Researcher: How does a binder cover an oily patch that is ringed with charges? This site, on a DNA-binding response regulator of the OmpR family from Luteibacter, sets methionines and leucines among acidic and basic side chains.

The target sequence is MSVSERILEGRSVLLLEDEEMLAMLLEDRLVDAGATVVHVFGKVRDALSFLGSNGVDLAIVDVNVAGEAGELVGEVLADKGIPFVFSSGYDESGMDERWRNWPALRKPYGSSELTVALRQLVEGRPPAPLT

The starting minibinder is GLTREEARDLALDLFFELFPELGERGSGAAREIAARAYDRLVDREPDFRESVPDLVERADPEPHELSPALREVYERDPEEFMVVALRYLARRAR

Predicted starting complex, target first:
Amino acid sequence: MSVSERILEGRSVLLLEDEEMLAMLLEDRLVDAGATVVHVFGKVRDALSFLGSNGVDLAIVDVNVAGEAGELVGEVLADKGIPFVFSSGYDESGMDERWRNWPALRKPYGSSELTVALRQLVEGRPPAPLT
Amino acid sequence: GLTREEARDLALDLFFELFPELGERGSGAAREIAARAYDRLVDREPDFRESVPDLVERADPEPHELSPALREVYERDPEEFMVVALRYLARRAR
Repeated sequence: MSVSERILEGRSVLLLEDEEMLAMLLEDRLVDAGATVVHVFGKVRDALSFLGSNGVDLAIVDVNVAGEAGELVGEVLADKGIPFVFSSGYDESGMDERWRNWPALRKPYGSSELTVALRQLVEGRPPAPLT
Repeated sequence: GLTREEARDLALDLFFELFPELGERGSGAAREIAARAYDRLVDREPDFRESVPDLVERADPEPHELSPALREVYERDPEEFMVVALRYLARRAR
């Protein structure tokens, strides 16, 4: 058994992903990385409602969630100073310019890409969105 | 009751009903990987083990399209994919 890096030890995570099996996979990977709680949402409005009354330590935000713009959740997370990465099936030219330098995972991505992104979130400062 | 091996075979049949494009006839590799994923779940995860009777008795999956993201998971780590798919089947059988 390798000593897995539990980079998310003691942390809560918000996951915005509408594809149920992919959400289950990502949840498993986050728990394996040490996450105490993973809050999974398949709709932008549910994630926004949750953030209106709750916080998380970090997030993974799909850019297009059941036809809704995940960037709206990103705006709230950035305002709260919560580190997060976007998950996108689009190139960066399809996102608002303010997010040009924001961390992103291009779908399809594997476990190693996710781990690198999570480590950067935990160990680095969240980048500010460009306005 | 079902033996351990009979339950496994039924669960693997359900997996290939869920993702028929992965169930190549004449290919033993995918089924062997699925068997390892199943055995790992039964041996190491009490919640999955306790779900097996519902899974084999009640699951009735419709074929699921393999999105580009899910296909990448399968191609890079087919055992991880099968672990998640078996949990998905068990969850929906409840």

Modeller: All structures and binding outcomes here are computed, not measured. At the start, binder F19, L70, F81, V84 and Y88 gather around target M21. At the rim, binder R76, E80, R87 and R92 form salt bridges with target E113, R29, D28 and E20, respectively.

Researcher: With that design as the current lead, what do L to V at position 70 and E to Q at position 80 do?

Modeller: They give a predicted loss. In helix 4, binder V70 keeps target M21 and trades E19 for L22 and L25. In helix 5, neutral Q80 leaves target L25 and touches R29 without a salt bridge. New contacts elsewhere apparently do not compensate.

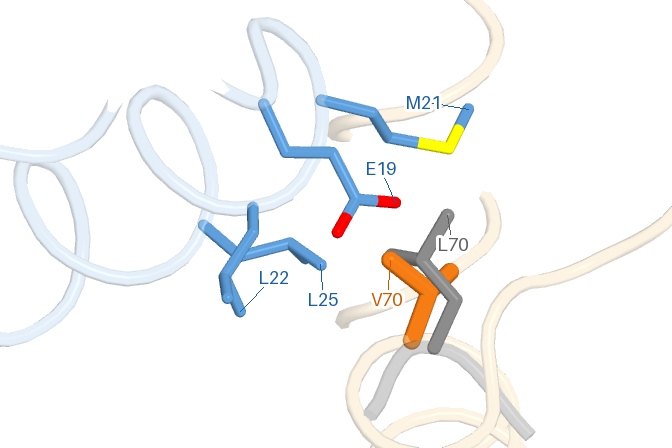
L to V at position 70, with the old side chain gray, the new one orange, and target E19, M21, L22 and L25 blue. In every panel, a dashed line is a polar contact in that particular model; some don't hold up in repeat predictions, and the text doesn't count them.

Researcher: And E to R at position 80 with Y to V at position 88?

Modeller: Much less likely to bind, by the model. The binder has no reliable placement, but arginine could repel target R29, and valine lacks the ring that covers target E20, M21 and M24.

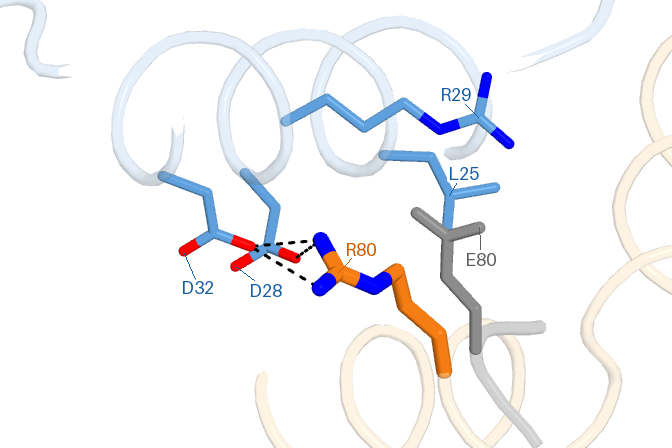
E to R at position 80, with target L25, D28, R29 and D32.

Researcher: What about L to Q at position 70 and R to E at position 91?

Modeller: A large predicted loss. Binder Q70 only grazes target E19 and M21, and E91 nearly loses target M24. Both mutations plausibly make poorer partners for methionine.

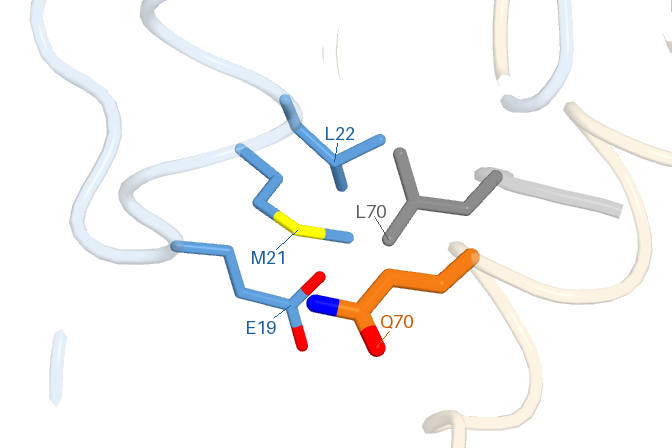
L to Q at position 70, with target E19, M21 and L22.

Researcher: The next trial pairs V to I at position 84 with Y to R at position 88.

Modeller: The model rates it less likely to bind. Yet the old contacts persist, binder I84 adds target M24, and R88 adds a salt bridge to target E20. The contacts do not explain this result.

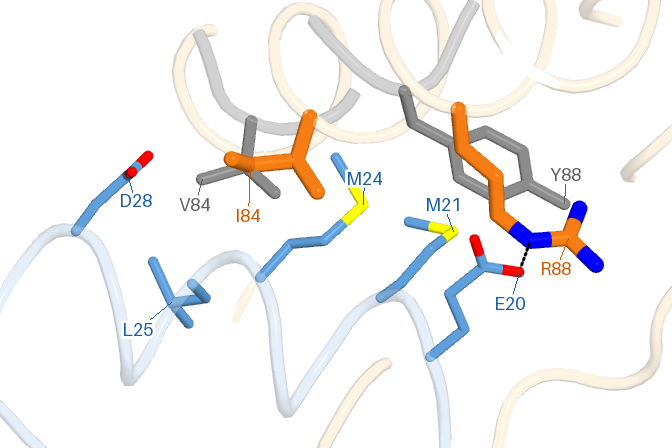
Y to R at position 88 and V to I at position 84, with target E20, M21, M24 and L25.

Researcher: How about L to K at position 70 and F to Y at position 81?

Modeller: The predicted loss is large, with no dependable bound arrangement. Both original residues lie against target M21, which may tolerate a nearby charge or hydroxyl poorly.

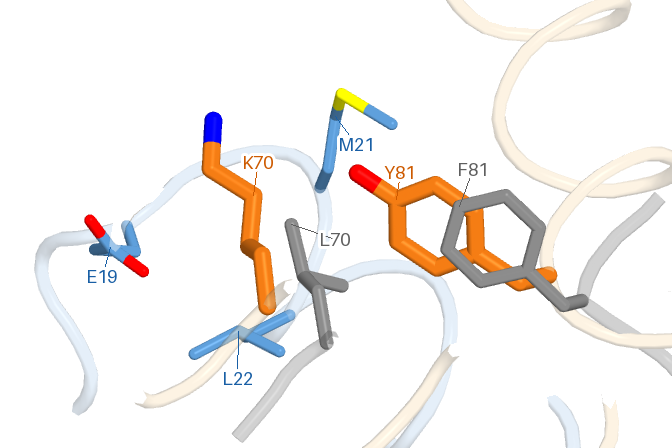
L to K at position 70 and F to Y at position 81, with target E19, M21 and L22.

Researcher: And A to L at position 85 with Y to Q at position 88?

Modeller: Far less likely to bind, by the model, and the placement is uncertain. Binder A85 only brushes target M21, whereas Y88 spans target E20, M21 and M24, so losing the ring is a plausible cause.

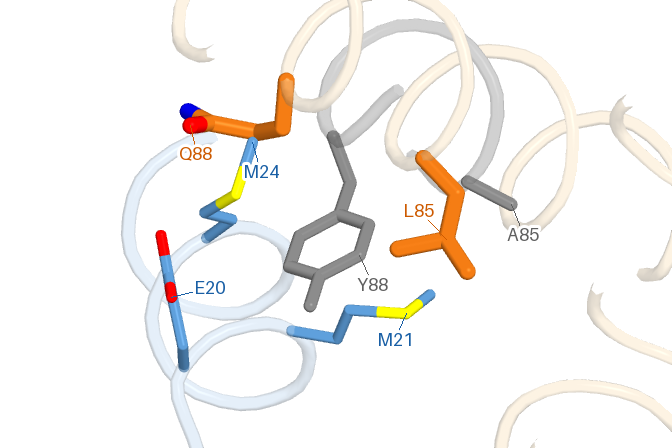
Y to Q at position 88 and A to L at position 85, overlaid on the earlier design's pose, with target E20, M21 and M24.

Researcher: What if A to L at position 85 comes with V to H at position 73?

Modeller: That is a predicted loss. Both positions go from marginal to fuller contact, binder L85 with target M21 and H73 with target L22, L25 and P108, so the contacts leave the loss unexplained.

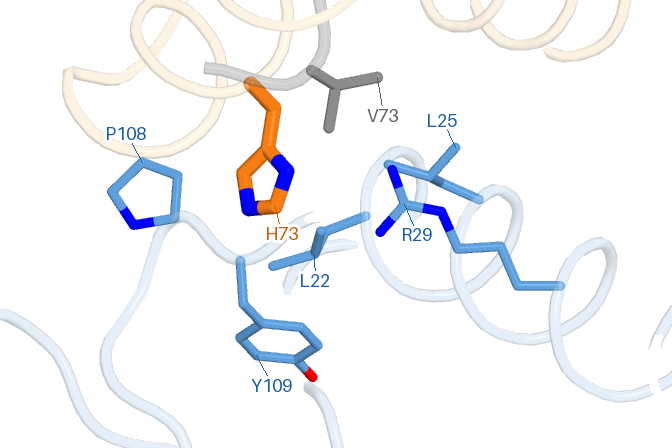
V to H at position 73, with target L22, L25 and P108.

Researcher: Next, A to S at position 69 and A to Q at position 85?

Modeller: A large predicted loss, without a trustworthy pose. Binder A69 skims target L22 and P108, and A85 skims target M21. Polar replacements may be costly to bury against those nonpolar groups.

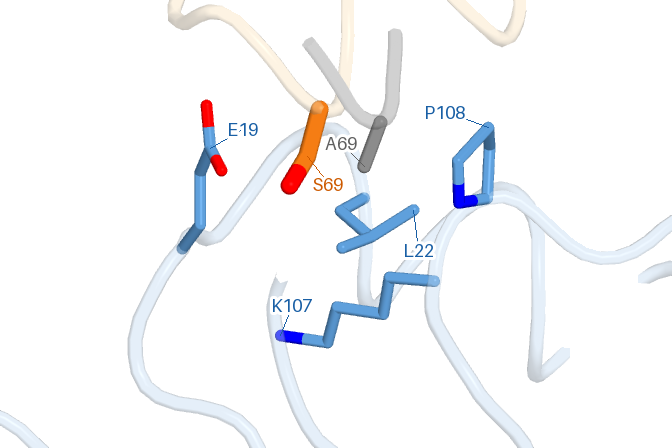
A to S at position 69, with target E19, L22, K107 and P108.

Researcher: What of P to E at position 68 with Y to R at position 88?

Modeller: Binding is less likely, by the model. Binder position 68 has no lasting target contact either way, while R88 again pairs with target E20. That bridge may not replace what the aromatic ring offers, though neither trial isolates it.

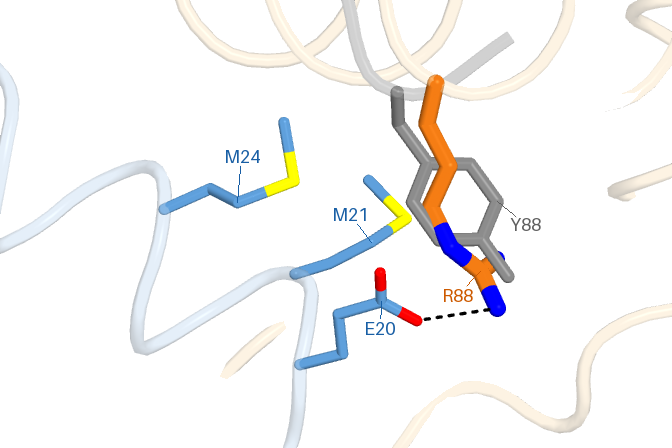
Y to R at position 88, with target E20, M21 and M24.

Researcher: And L to K at position 70 with Y to L at position 88?

Modeller: The model predicts a large loss and cannot settle on a placement. Both mutations replace partners of target M21, so the added charge and the missing ring could each contribute.

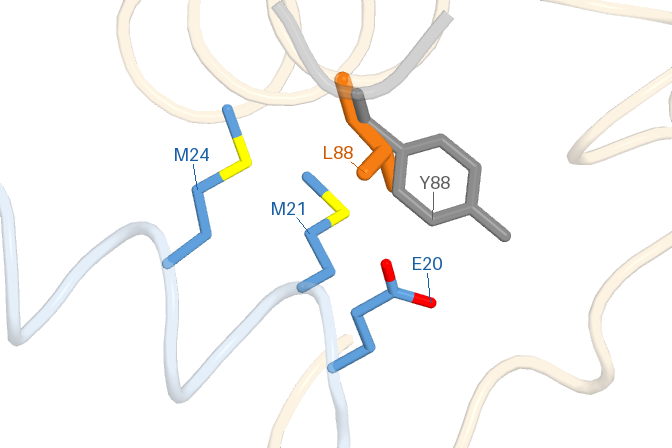
Y to L at position 88, with target E20, M21 and M24.

Researcher: How do E to D at position 80 and R to Y at position 87 fare?

Modeller: They bring a predicted loss. Binder D80 keeps its charge but seems too short to reach target L25 and R29. Binder Y87 gives up the salt bridge to target D28, and the bridge from binder R76 to target E113 also disappears.

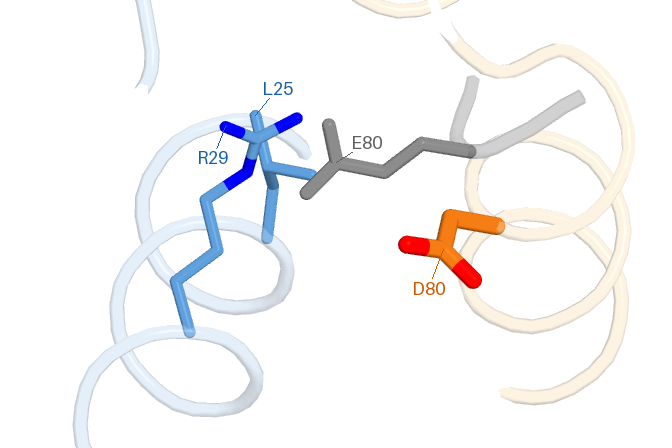
E to D at position 80, with target L25 and R29.

Researcher: What about A to V at position 69 and A to R at position 90?

Modeller: A predicted gain, and both enter the current lead. Where alanine only skims the surface, binder V69 rests against target L22, K107 and P108. Binder position 90 has no stable target contact before or after. Better nonpolar filling by valine is a reasonable inference, though the mutations are not separated.

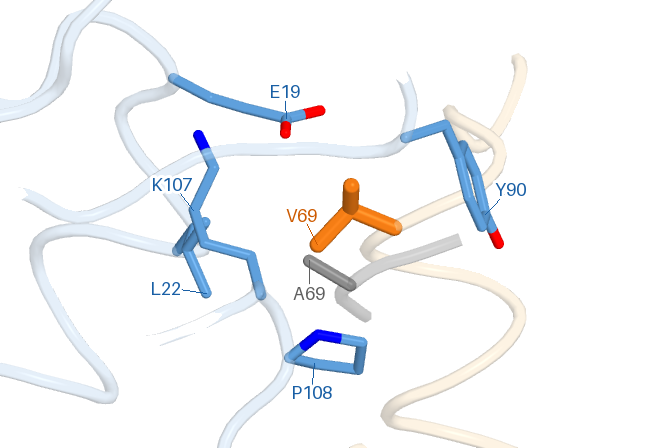
A to V at position 69, with target L22, K107 and P108.

Researcher: Then V to R at position 84 and R to W at position 87?

Modeller: Much less likely to bind, by the model. Binder R84 takes over the bridge to target D28 from position 87 but leaves target L25, as does binder E80. Binder W87 hardly reaches target M24. Relocating the charge appears to sacrifice nonpolar packing.

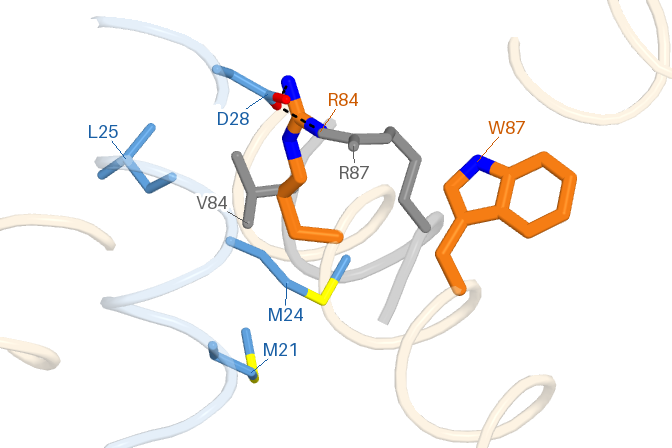
V to R at position 84 and R to W at position 87, with target M24, L25 and D28.

Researcher: And V to T at position 73 with R to M at position 76?

Modeller: More likely to bind, by the model, so both carry forward. Binder T73 loosens contact with target L25 and P108. Binder M76 trades a salt bridge to target E113 and a hydrogen bond to the P108 backbone for packing against P108 and Y109, rings that may suit a flexible nonpolar chain. Binder R44 also gains a bridge to target D32, so the cause is not isolated.

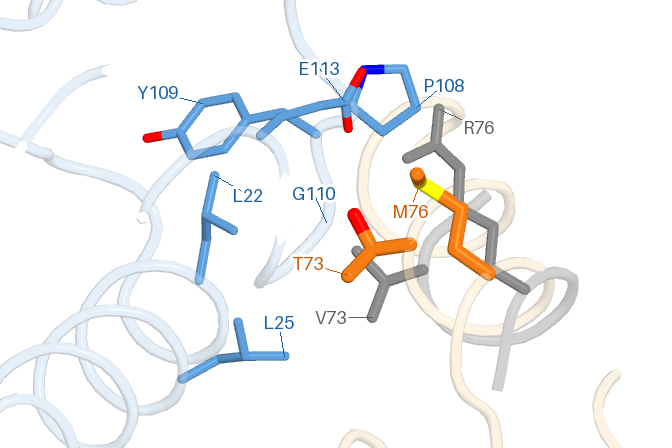
R to M at position 76 and V to T at position 73, with target L25, P108, Y109 and E113.

Researcher: What follows from T to E at position 73 and F to H at position 81?

Modeller: A large predicted loss, with no reliable pose. Glutamate may bring charge too near target L22, L25 and P108, while histidine offers target M21 a more polar ring.

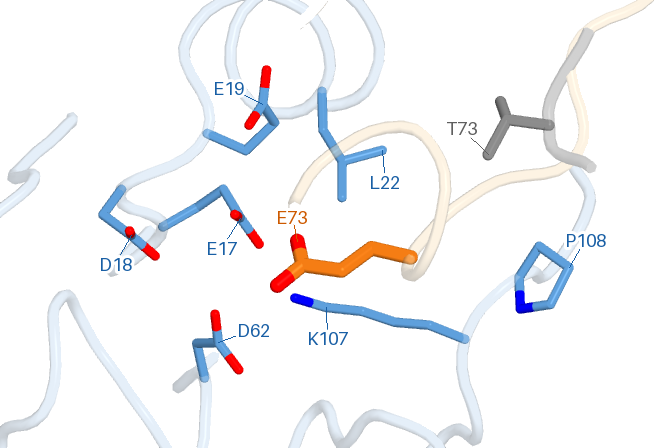
T to E at position 73, overlaid on the earlier design's pose, with target E19, L22, K107 and P108.

Researcher: How about L to I at position 70 and Y to A at position 88?

Modeller: The model makes binding far less likely. Binder I70 retains target E19, M21 and L22, but A88 loses target E20 and M21, keeping only M24. That suggests the missing ring matters, without clearing isoleucine.

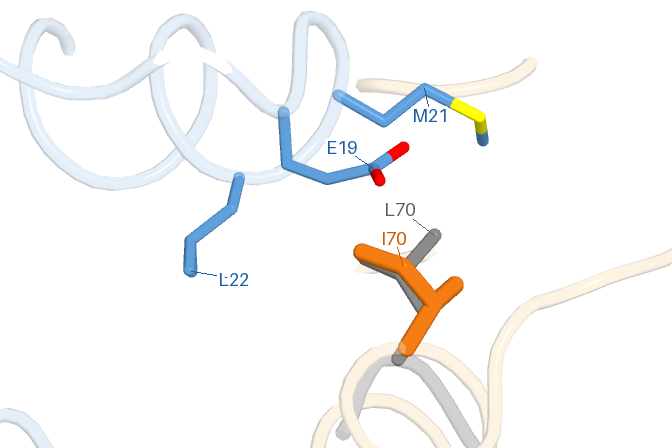
L to I at position 70, with target E19, M21 and L22.

Researcher: And R to L at position 91 with R to Q at position 92?

Modeller: Essentially no predicted change, so the current lead stays. In that design it is binder R91 that bridges to target E20, while R92 has no steady partner. Binder L91 meets target M24 instead and Q92 grazes E20, perhaps an even exchange.

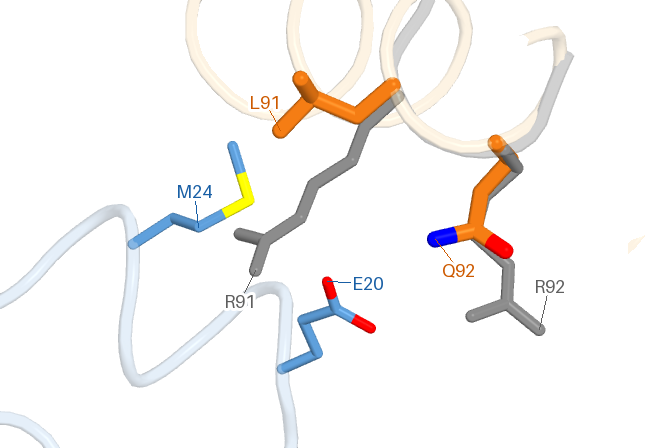
R to L at position 91 and R to Q at position 92, with target E20 and M24.

Researcher: What do H to I at position 64 and E to A at position 72 do?

Modeller: They yield a predicted gain and join the current lead. In a binder loop, I64 newly brushes target M21. Binder A72 keeps target P108 but loses a hydrogen bond to target Y90, and binder F81 leaves M21. Lower polarity may help, but the contacts offer no clear explanation.

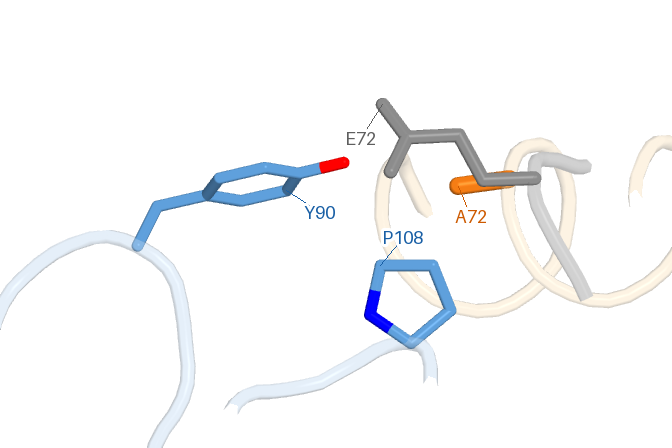
E to A at position 72, with target Y90 and P108.

Researcher: And F to L at position 19 with L to F at position 70?

Modeller: A large predicted loss. Binder loop residue 19 loses target M21, while F70 keeps target M21 and L22 but drops E19. Both remain hydrophobic, suggesting that shape and reach matter too.

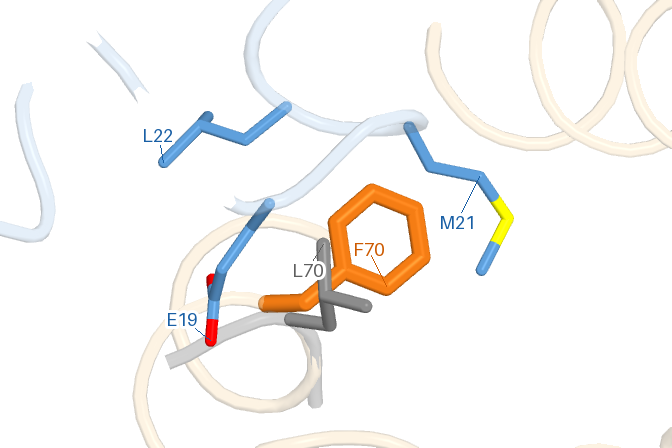
L to F at position 70, with target E19, M21 and L22.

Researcher: Which design is best overall?

Modeller: The one carrying I64, V69, A72, T73, M76 and R90. By the model, it is far more likely to bind than the start, and its interface is confidently predicted.

Its sequence is GLTREEARDLALDLFFELFPELGERGSGAAREIAARAYDRLVDREPDFRESVPDLVERADPEPIELSPVLRATYEMDPEEFMVVALRYLRRRAR

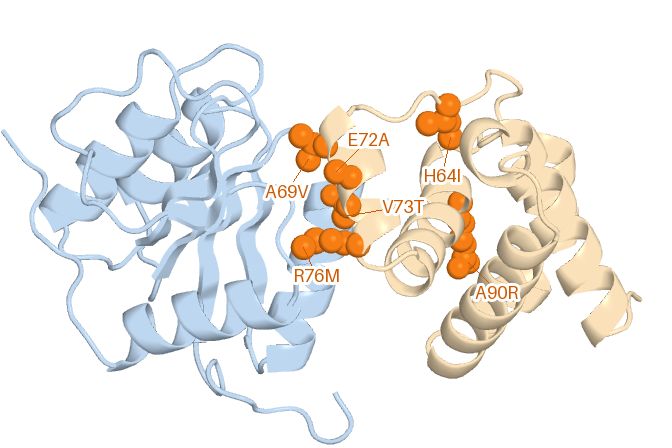
The final complex, with the target pale blue, the binder pale orange, and side chains that differ from the start as orange spheres.

Researcher: What does this target want from a binder?

Modeller: The predictions favor closely fitted, largely nonpolar cover for target M21, L22, M24 and L25: aromatic rings at binder positions 19 and 88, leucine at 70 and valine at 84. Against the target loop from K107 to Y109, they favor small nonpolar residues at binder positions 69 and 72 and methionine at 76. At the rim, they favor long, complementary charges, with binder E80 facing target R29 and binder R87 facing target D28, while positions 91 and 92 appear more tolerant.

Because the mutations come in pairs, these preferences are inferences. The predictions argue against replacing binder L70 or Y88, adding polarity around target M21, placing an acid at binder position 73, or disturbing the salt bridges made by binder positions 80 and 87.